# Editing a minibinder against an EthD domain-containing protein

The target is an EthD domain-containing protein from leotiomyceta.

Target sequence: MAATPSKPITTVVSYPSKDPKTGAPLTFNMEYYLSKHMPLIDKVWGKHNMLRWHIHQFPSPDPVTGEAPPYGVQTTIYWETVEDFKAAMADAGSAVTGKDVERFSNVWPVIWTGEVAGSEERGGVEENMKSFVYGEGGL

Starting binder sequence: SEEEYRALKAEVLRRIEAGEPFTKEELVEIEEVFSEHQPESFFYFFELAKRNEHARRFFSAIADVAEEKLGLSQ

Predicted structure:
């Protein structure tokens, strides 16, 4: 058996642009989400090796295609391992984070687990900056 | 125990389906047992809450118990 490092795991939380049962358009309180919900997420799940998160807000209509997107907001949460995600879900506080959805969204999210299949960063990396300093003195 | 959890889960589901309310004391006991069986208990009732108003009220009530127990405030 070849020892393969575990891939980072993501939790992809997508808020449909319409409630799939009622057709009601999404109303989403981004101010509450960023100022209250995500700090609650950090408080409950930070201890379970939650590496980072990022949030996409999808304009409607899409500024390139002109079409309405199927989701209004999407958050991707990165975990070091699947075991860390499972431990986070086993935390009793996860019921609280789940209930908190009703305070910022009228539509319940769709949640799936993803494996990070690849990533890349181009330009501006700290390593490049340290090895190349434009007129500011060497570091 | 697993047997305690299965029996309790079955009773909770019956009461949700019947629309029977839960007392605070019952919710505290339920939360204690269910918290030992997460994430199964969480995902099951989270999905049910999406389509059943009684389940949604139950989920919210259990979350309130957990919030108080854990000292989480917003």
């Amino acid at each position: 058996m070849a020892a393969t490092p575990s891939k980072p795991i993501t939790t992809v939380v997508s808020y449909p642009s319409k409630d799939p049962k009622t057709g009601a358009p999404l109303t989403f309180n981004m101010e509450y989400y960023l100022s209250k919900h995500m700090p609650l997420i950090d408080k409950v799940w930070g201890k379970h090796n939650m590496l980072r998160w990022h949030i996409h807000q999808f304009p409607s209509p899409d500024p390139v295609t002109g079409e309405a997107p199927p989701y209004g907001v999407q958050t991707t949460i990165y975990w070091e391992t699947v075991e860390d995600f499972k431990a986070a879900m086993a935390d009793a506080g996860s019921a609280v984070t789940g209930k908190d959805v009703e305070r910022f969204s009228n539509v319940w999210p769709v949640i799936w687990t993803g494996e990070v299949a690849g990533s890349e960063e181009r330009g501006g990396v700290e390593e490049n900056m340290k090895s190349f300093v434009y007129g500011e003195g060497g570091l | 125990s697993e047997e305690e959890y299965r029996a309790l889960k079955a009773e909770v589901l019956r009461r949700i389906e019947a629309g029977e309310p839960f007392t605070k004391e019952e919710l505290v006991e339920i939360e204690e047992v269910f918290s030992e069986h997460q994430p199964e208990s969480f995902f099951y009732f989270f999905e049910l809450a999406k389509r059943n108003e009684h389940a949604r009220r139950f989920f919210s009530a259990i979350a309130d118990v957990a919030e108080e127990k854990l000292g989480l405030s917003q």

Every structure and binding outcome described here comes from computation, not from experiment.

## Variant 1: K50L and D64E

With K50L in a binder loop and D64E in helix 4, predicted binding is weaker than for the starting design. The first edit trades a positive charge for a hydrophobic side chain, and the second lengthens an acid. Neither design can be placed reliably on the target, so contacts cannot explain the difference. The starting design remains the baseline.

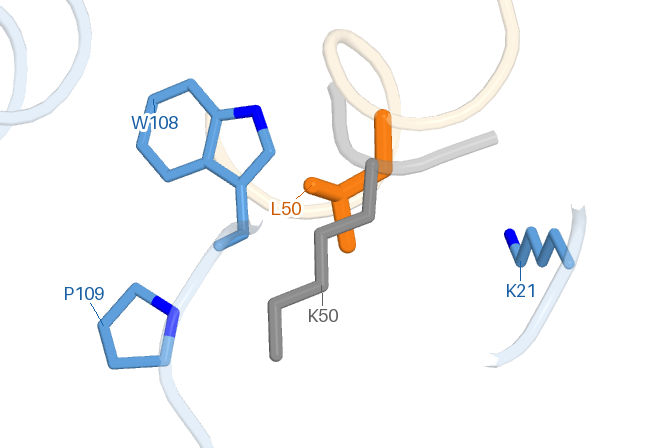
K50L near target K21, W108 and P109, with the old side chain in gray, the new one in orange and target residues in blue. In every panel, a dashed line is a polar contact in that particular model; only those that persist from model to model count as bonds in the text.

## Variant 2: F46I, D64F and E67P

Combining F46I in helix 3 with D64F and E67P in helix 4 is expected to give a weaker binder. Again there is no dependable model of the complex. Proline lacks a backbone NH and might disrupt helix 4, but its effect cannot be separated from the others. The edits are dropped.

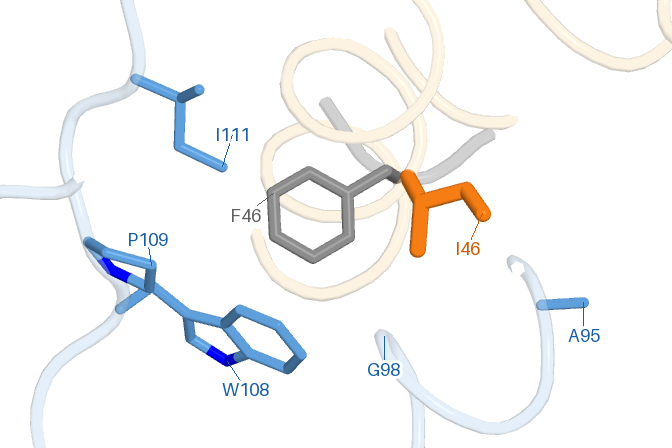
F46I beside target A95, G98, W108, P109 and I111.

## Variant 3: S35Y and F43V

S35Y in helix 2 and F43V in helix 3 leave predicted binding about the same. One position gains an aromatic ring and the other loses one, but the binder's placement stays uncertain, so little can be learned about either. The baseline stands.

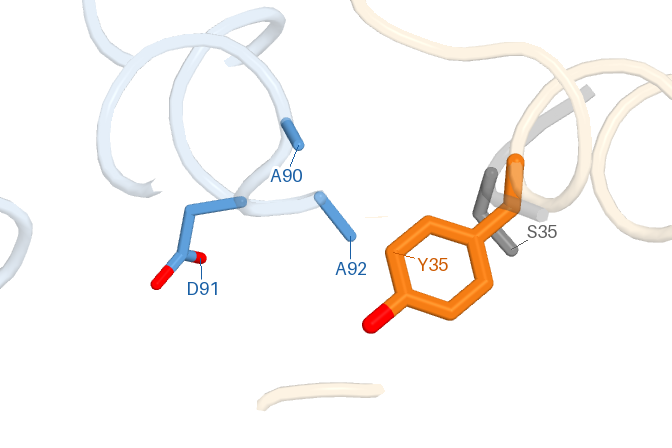
S35Y near target A90, D91 and A92.

## Variant 4: S35G, F46M and L70Q

The variant carrying S35G, F46M and L70Q is expected to be a weaker binder. Glycine can loosen helix 2, methionine replaces a rigid ring in helix 3, and glutamine makes a helix 4 position polar. Without a trustworthy docking geometry, the cause is unclear. None of these edits is kept.

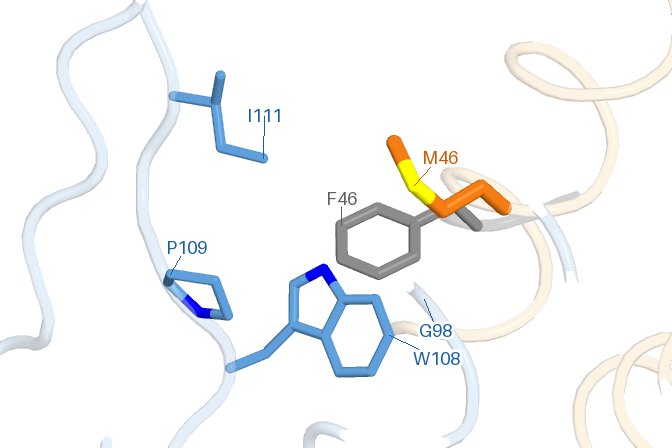
F46M alongside target G98, W108, P109 and I111.

## Variant 5: S35A and P39R

Pairing S35A in helix 2 with P39R in the following loop makes predicted binding far stronger. The binder now settles into a well-defined position, with A35 lightly touching target A92 and R39 grazing target M89 and A90.

Such slight contacts hardly explain so large a gain. Alanine favors a helix more than serine does, and removing proline frees the loop backbone, so the edits may help the binder present its other side chains. Neither is tested alone. This variant becomes the baseline.

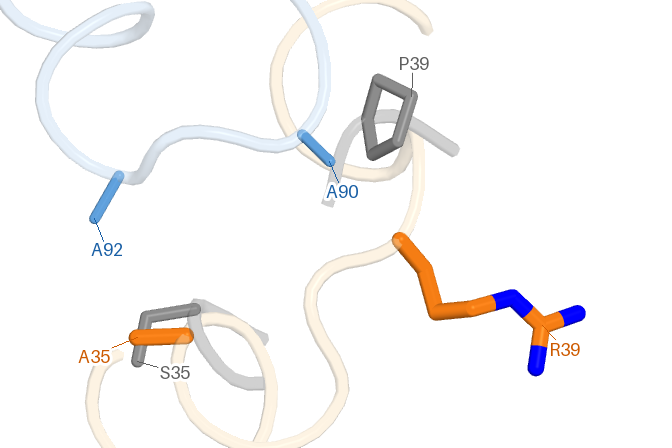
P39R and S35A near target A90 and A92, with the old binder laid onto the new pose.

## Variant 6: E31R, Q38L and F59M

Predicted binding is far weaker with E31R in helix 2, Q38L in the next loop and F59M in helix 4. In the baseline, E31 and Q38 only brush target A92 and A90, respectively, while F59 rests against target A95, G98 and K99. The variant has no reliable placement. Losing a flat ring over small helical residues may contribute, as may the charge reversal. The baseline is unchanged.

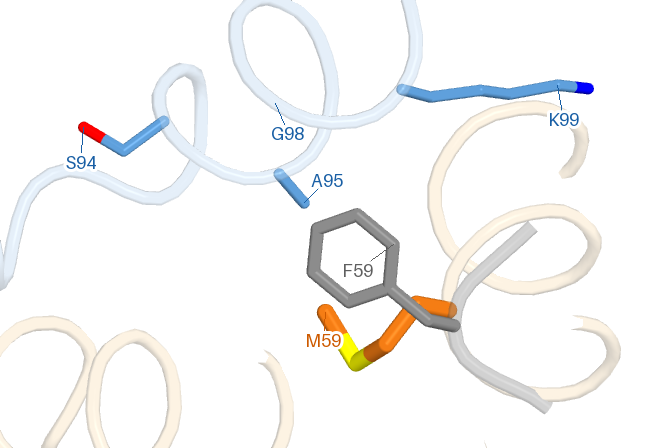
F59M overlaid on the baseline pose, next to target S94, A95, G98 and K99.

## Variant 7: E47R and F59L

E47R in helix 3, together with F59L, is expected to make a far weaker binder. Baseline E47 just reaches target I111, and F59 covers part of the target helix. After the edits, the binding geometry is uncertain. Both replacements of F59 so far accompany large losses, suggesting that the ring matters in this pose, though other edits confound each comparison. Both edits are discarded.

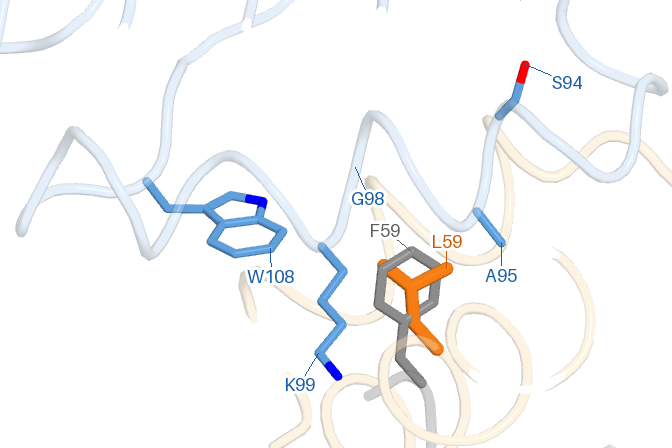
F59L near target S94, A95, G98, K99 and W108.

## Variant 8: E31D, F42L and A63P

E31D, F42L in helix 3 and A63P in helix 4 yield far weaker predicted binding. In the baseline, E31 skims target A92, F42 lies against target A92 and A95, and A63 nestles against target A95 and K99. The variant no longer docks convincingly. A proline within a contacting helix is a plausible cause, although the two smaller side chains may also matter. The baseline stays.

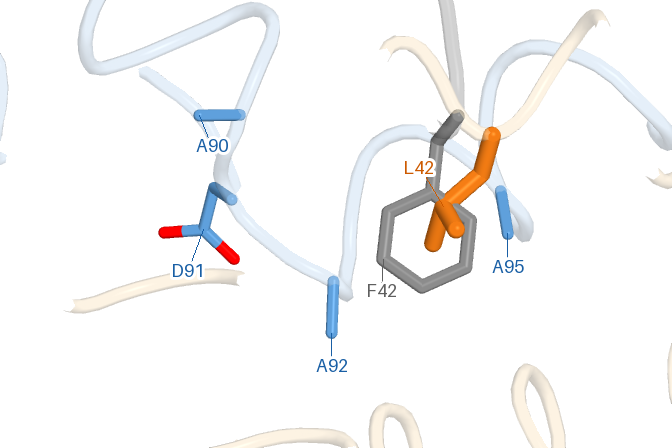
F42L beside target A90, D91, A92 and A95.

## Variant 9: F42P, L48E and R51E

With F42P and L48E in helix 3 and R51E in the loop after it, the design is expected to be a stronger binder. Where F42 meets target A92 and A95, P42 meets A90, S94 and A95. Positions 48 and 51 make no lasting contact before or after.

The binder also shifts. Its S41 now contacts target M89 and hydrogen-bonds to that residue's backbone, and its F43 reaches target W45. Meanwhile, binder F46 leaves target W108, P109 and I111. Proline is often tolerated at the start of a helix, and its compact ring may allow this new fit, though the added negative charge could also contribute. All three edits enter the baseline.

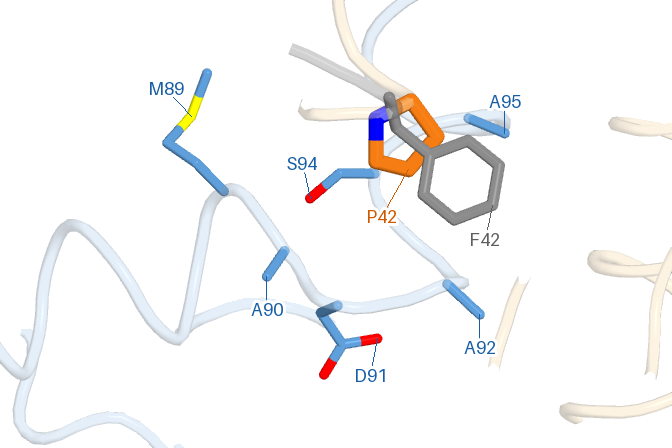
F42P near target M89, A90, D91, A92, S94 and A95.

## Variant 10: F43H and D64N

Predicted binding becomes far weaker when F43H is combined with D64N. Baseline F43 occupies a largely hydrophobic pocket formed by target W45, M89, S94, T97, G98, W108 and I111, and its backbone hydrogen-bonds to that of S94. Binder D64 forms a salt bridge with target K99.

The variant loses its defined position. Histidine is smaller and more polar than phenylalanine, and asparagine has no charge to pair with lysine, so either edit could be responsible. Neither is retained.

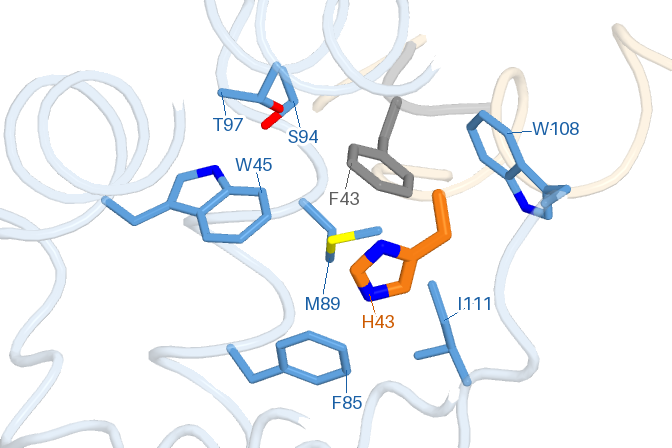
F43H overlaid on the baseline pose, among target W45, F85, M89, S94, T97, W108 and I111.

## Variant 11: D64R and L72S

A far weaker binder is expected from D64R plus L72S, which lies in the loop after helix 4. Baseline D64 pairs with target K99, and L72 sits against target L40, K43, V44 and V96. No dependable complex emerges for the variant. Arginine would likely repel the lysine, and serine is too small and polar to cover the mostly hydrophobic patch. Their separate costs are unknown, and the baseline holds.

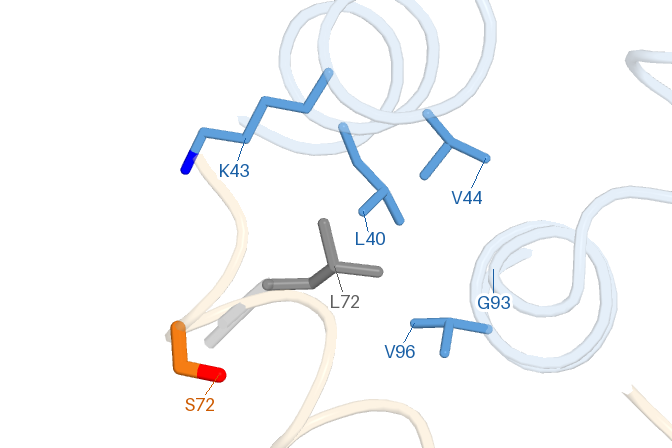
L72S overlaid on the baseline pose, near target L40, K43, V44, G93 and V96.

## Variant 12: F45M and F46Y

The neighboring helix 3 edits F45M and F46Y give stronger predicted binding. F45 touches target A95, whereas M45 has no consistent contact. Y46 keeps the contact that F46 makes with target K99, and also reaches target E102 and hydrogen-bonds to it. Binder P42 loses its contact with target S94, and F43 loses its backbone hydrogen bond there.

Tyrosine preserves the ring and adds a hydroxyl suited to a carboxylate, which may outweigh these losses, although F45M could share the credit. Both edits are carried into the baseline.

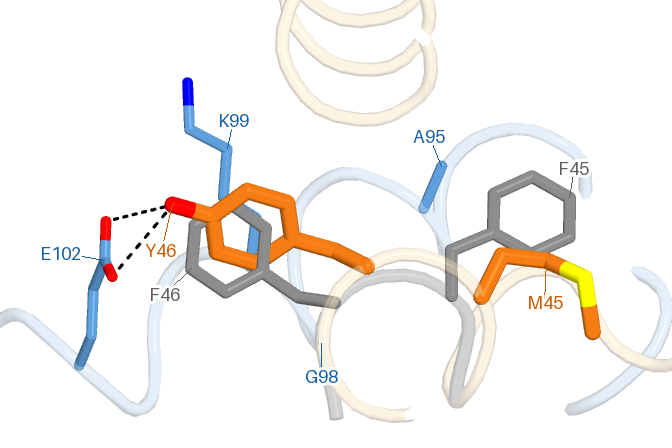
F46Y and F45M beside target A95, G98, K99 and E102.

## Variant 13: E47R and S60D

For E47R with S60D in helix 4, predicted binding is far weaker. Position 47 contacts target W108 as either glutamate or arginine. D60 still touches target K99 but lacks the hydrogen bond that S60 makes to it. Elsewhere, binder Y44 loses target W108, and Y46 loses both its contact and its hydrogen bond with target E102.

An acid beside lysine looks attractive, yet no salt bridge appears. Aspartate may fit poorly or repel nearby E102, and E47R may add its own cost. The edits are set aside.

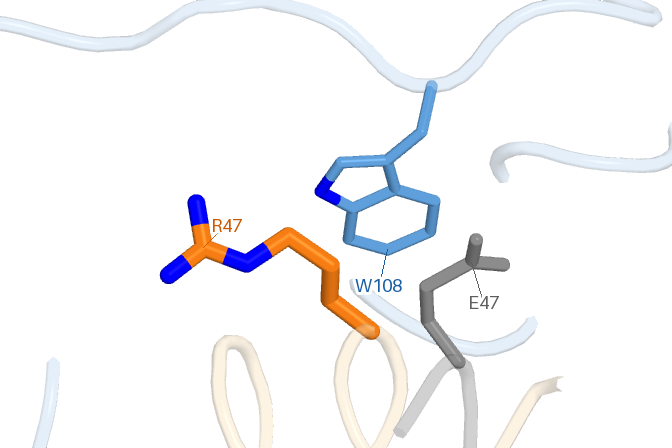
E47R next to target W108.

## Variant 14: H37F and K50Q

Predicted binding is essentially unchanged by H37F in helix 2 and K50Q in the loop after helix 3. Position 37 stays out of the interface, while Q50, unlike K50, touches target W108. The binder shifts so that its Q38, R39 and P42 meet target A90, K86 and F85, respectively. In exchange, S41 loses its contact and hydrogen bond with target M89, and P42 leaves A90. The gains and losses appear to cancel, and the baseline is kept.

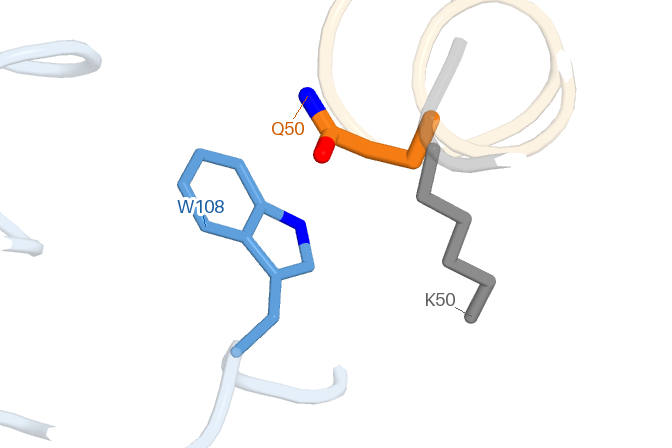
K50Q near target W108, with the old binder laid onto the new pose.

## Variant 15: K9Q and E47R

K9Q in helix 1, combined with E47R, is expected to produce a far weaker binder. Baseline K9 makes no stable target contact, whereas E47 lies against target W108. The variant cannot be positioned with confidence. E47R has now accompanied large losses with three different partner edits, making it the likelier cause, though the W108 contact alone does not explain why. Neither edit is adopted.

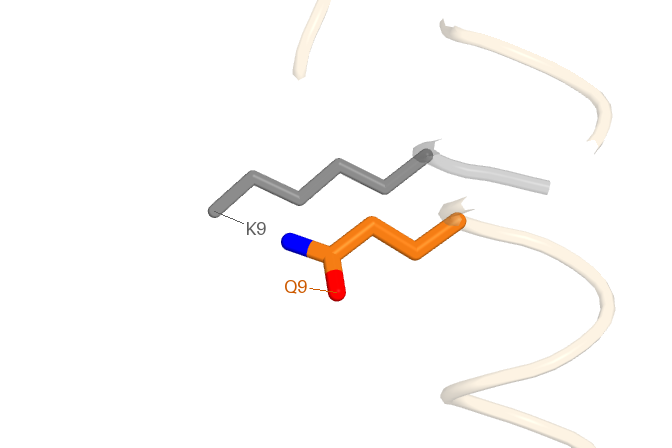
K9Q overlaid on the baseline pose, with no target residue close enough to be drawn.

## Variant 16: A49V, F59L and S60D

With A49V in helix 3 alongside F59L and S60D, predicted binding is far weaker. In this pose, positions 49 and 59 have no persistent target contact before or after editing. D60 again touches target K99 without serine's hydrogen bond. Binder P42, F43 and Y44 gain contacts with target S94, V101 and I111, respectively, but Y44 loses W108, and Y46 loses its contact and hydrogen bond with E102.

The same losses occur in variant 13, pointing to the shared S60D, though the other edits could disturb the binder's own packing. The baseline is retained.

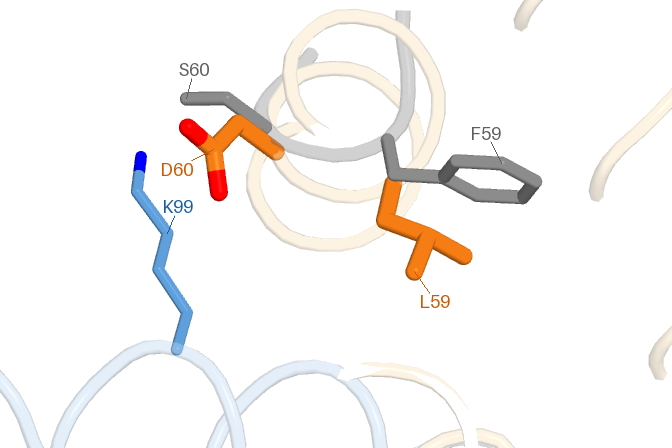
S60D and F59L near target K99.

## The final design

The best design is variant 12, which carries S35A, P39R, F42P, F45M, F46Y, L48E and R51E. It is expected to be a far stronger binder than the starting design, and its interface is modelled with confidence.

Final binder sequence: SEEEYRALKAEVLRRIEAGEPFTKEELVEIEEVFAEHQRESPFYMYEEAKENEHARRFFSAIADVAEEKLGLSQ

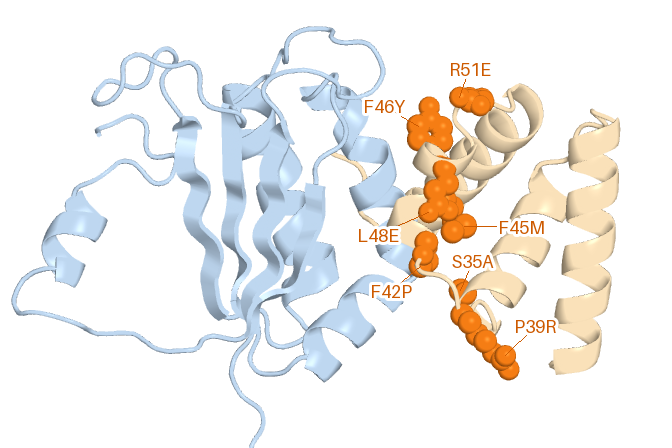
The whole final complex, with the target in pale blue, the binder in pale orange and side chains that differ from the start as orange spheres.

## What this target wants from a binder

The predictions favor hydrophobic side chains at two sites. Binder F43 fills the pocket lined by target W45, M89, W108 and I111, with Y44 alongside on M89 and W108. Binder L72 covers the patch around target L40, V44 and V96.

Between these sites, the models favor a close fit to small target residues. Compact P42 and A63 both meet target A95, while binder L70 and E67 cover target A92 and V96. Binder S41 hydrogen-bonds to the backbone of target M89. The favored designs also carry A35 and R39, which may act through binder shape.

Target K99 and E102 call for well-placed polar partners. K99 takes a hydrogen bond from binder S60 and a salt bridge from D64. E102 takes a hydrogen bond from binder Y46 and a salt bridge from R56.

The predictions argue against arginine at binder position 47 and aspartate at 60. Less firmly, they disfavor polar replacements for F43 or L72, losing the negative charge at 64, and proline within helix 4. Because the edits always come in combination, each of these preferences remains an inference.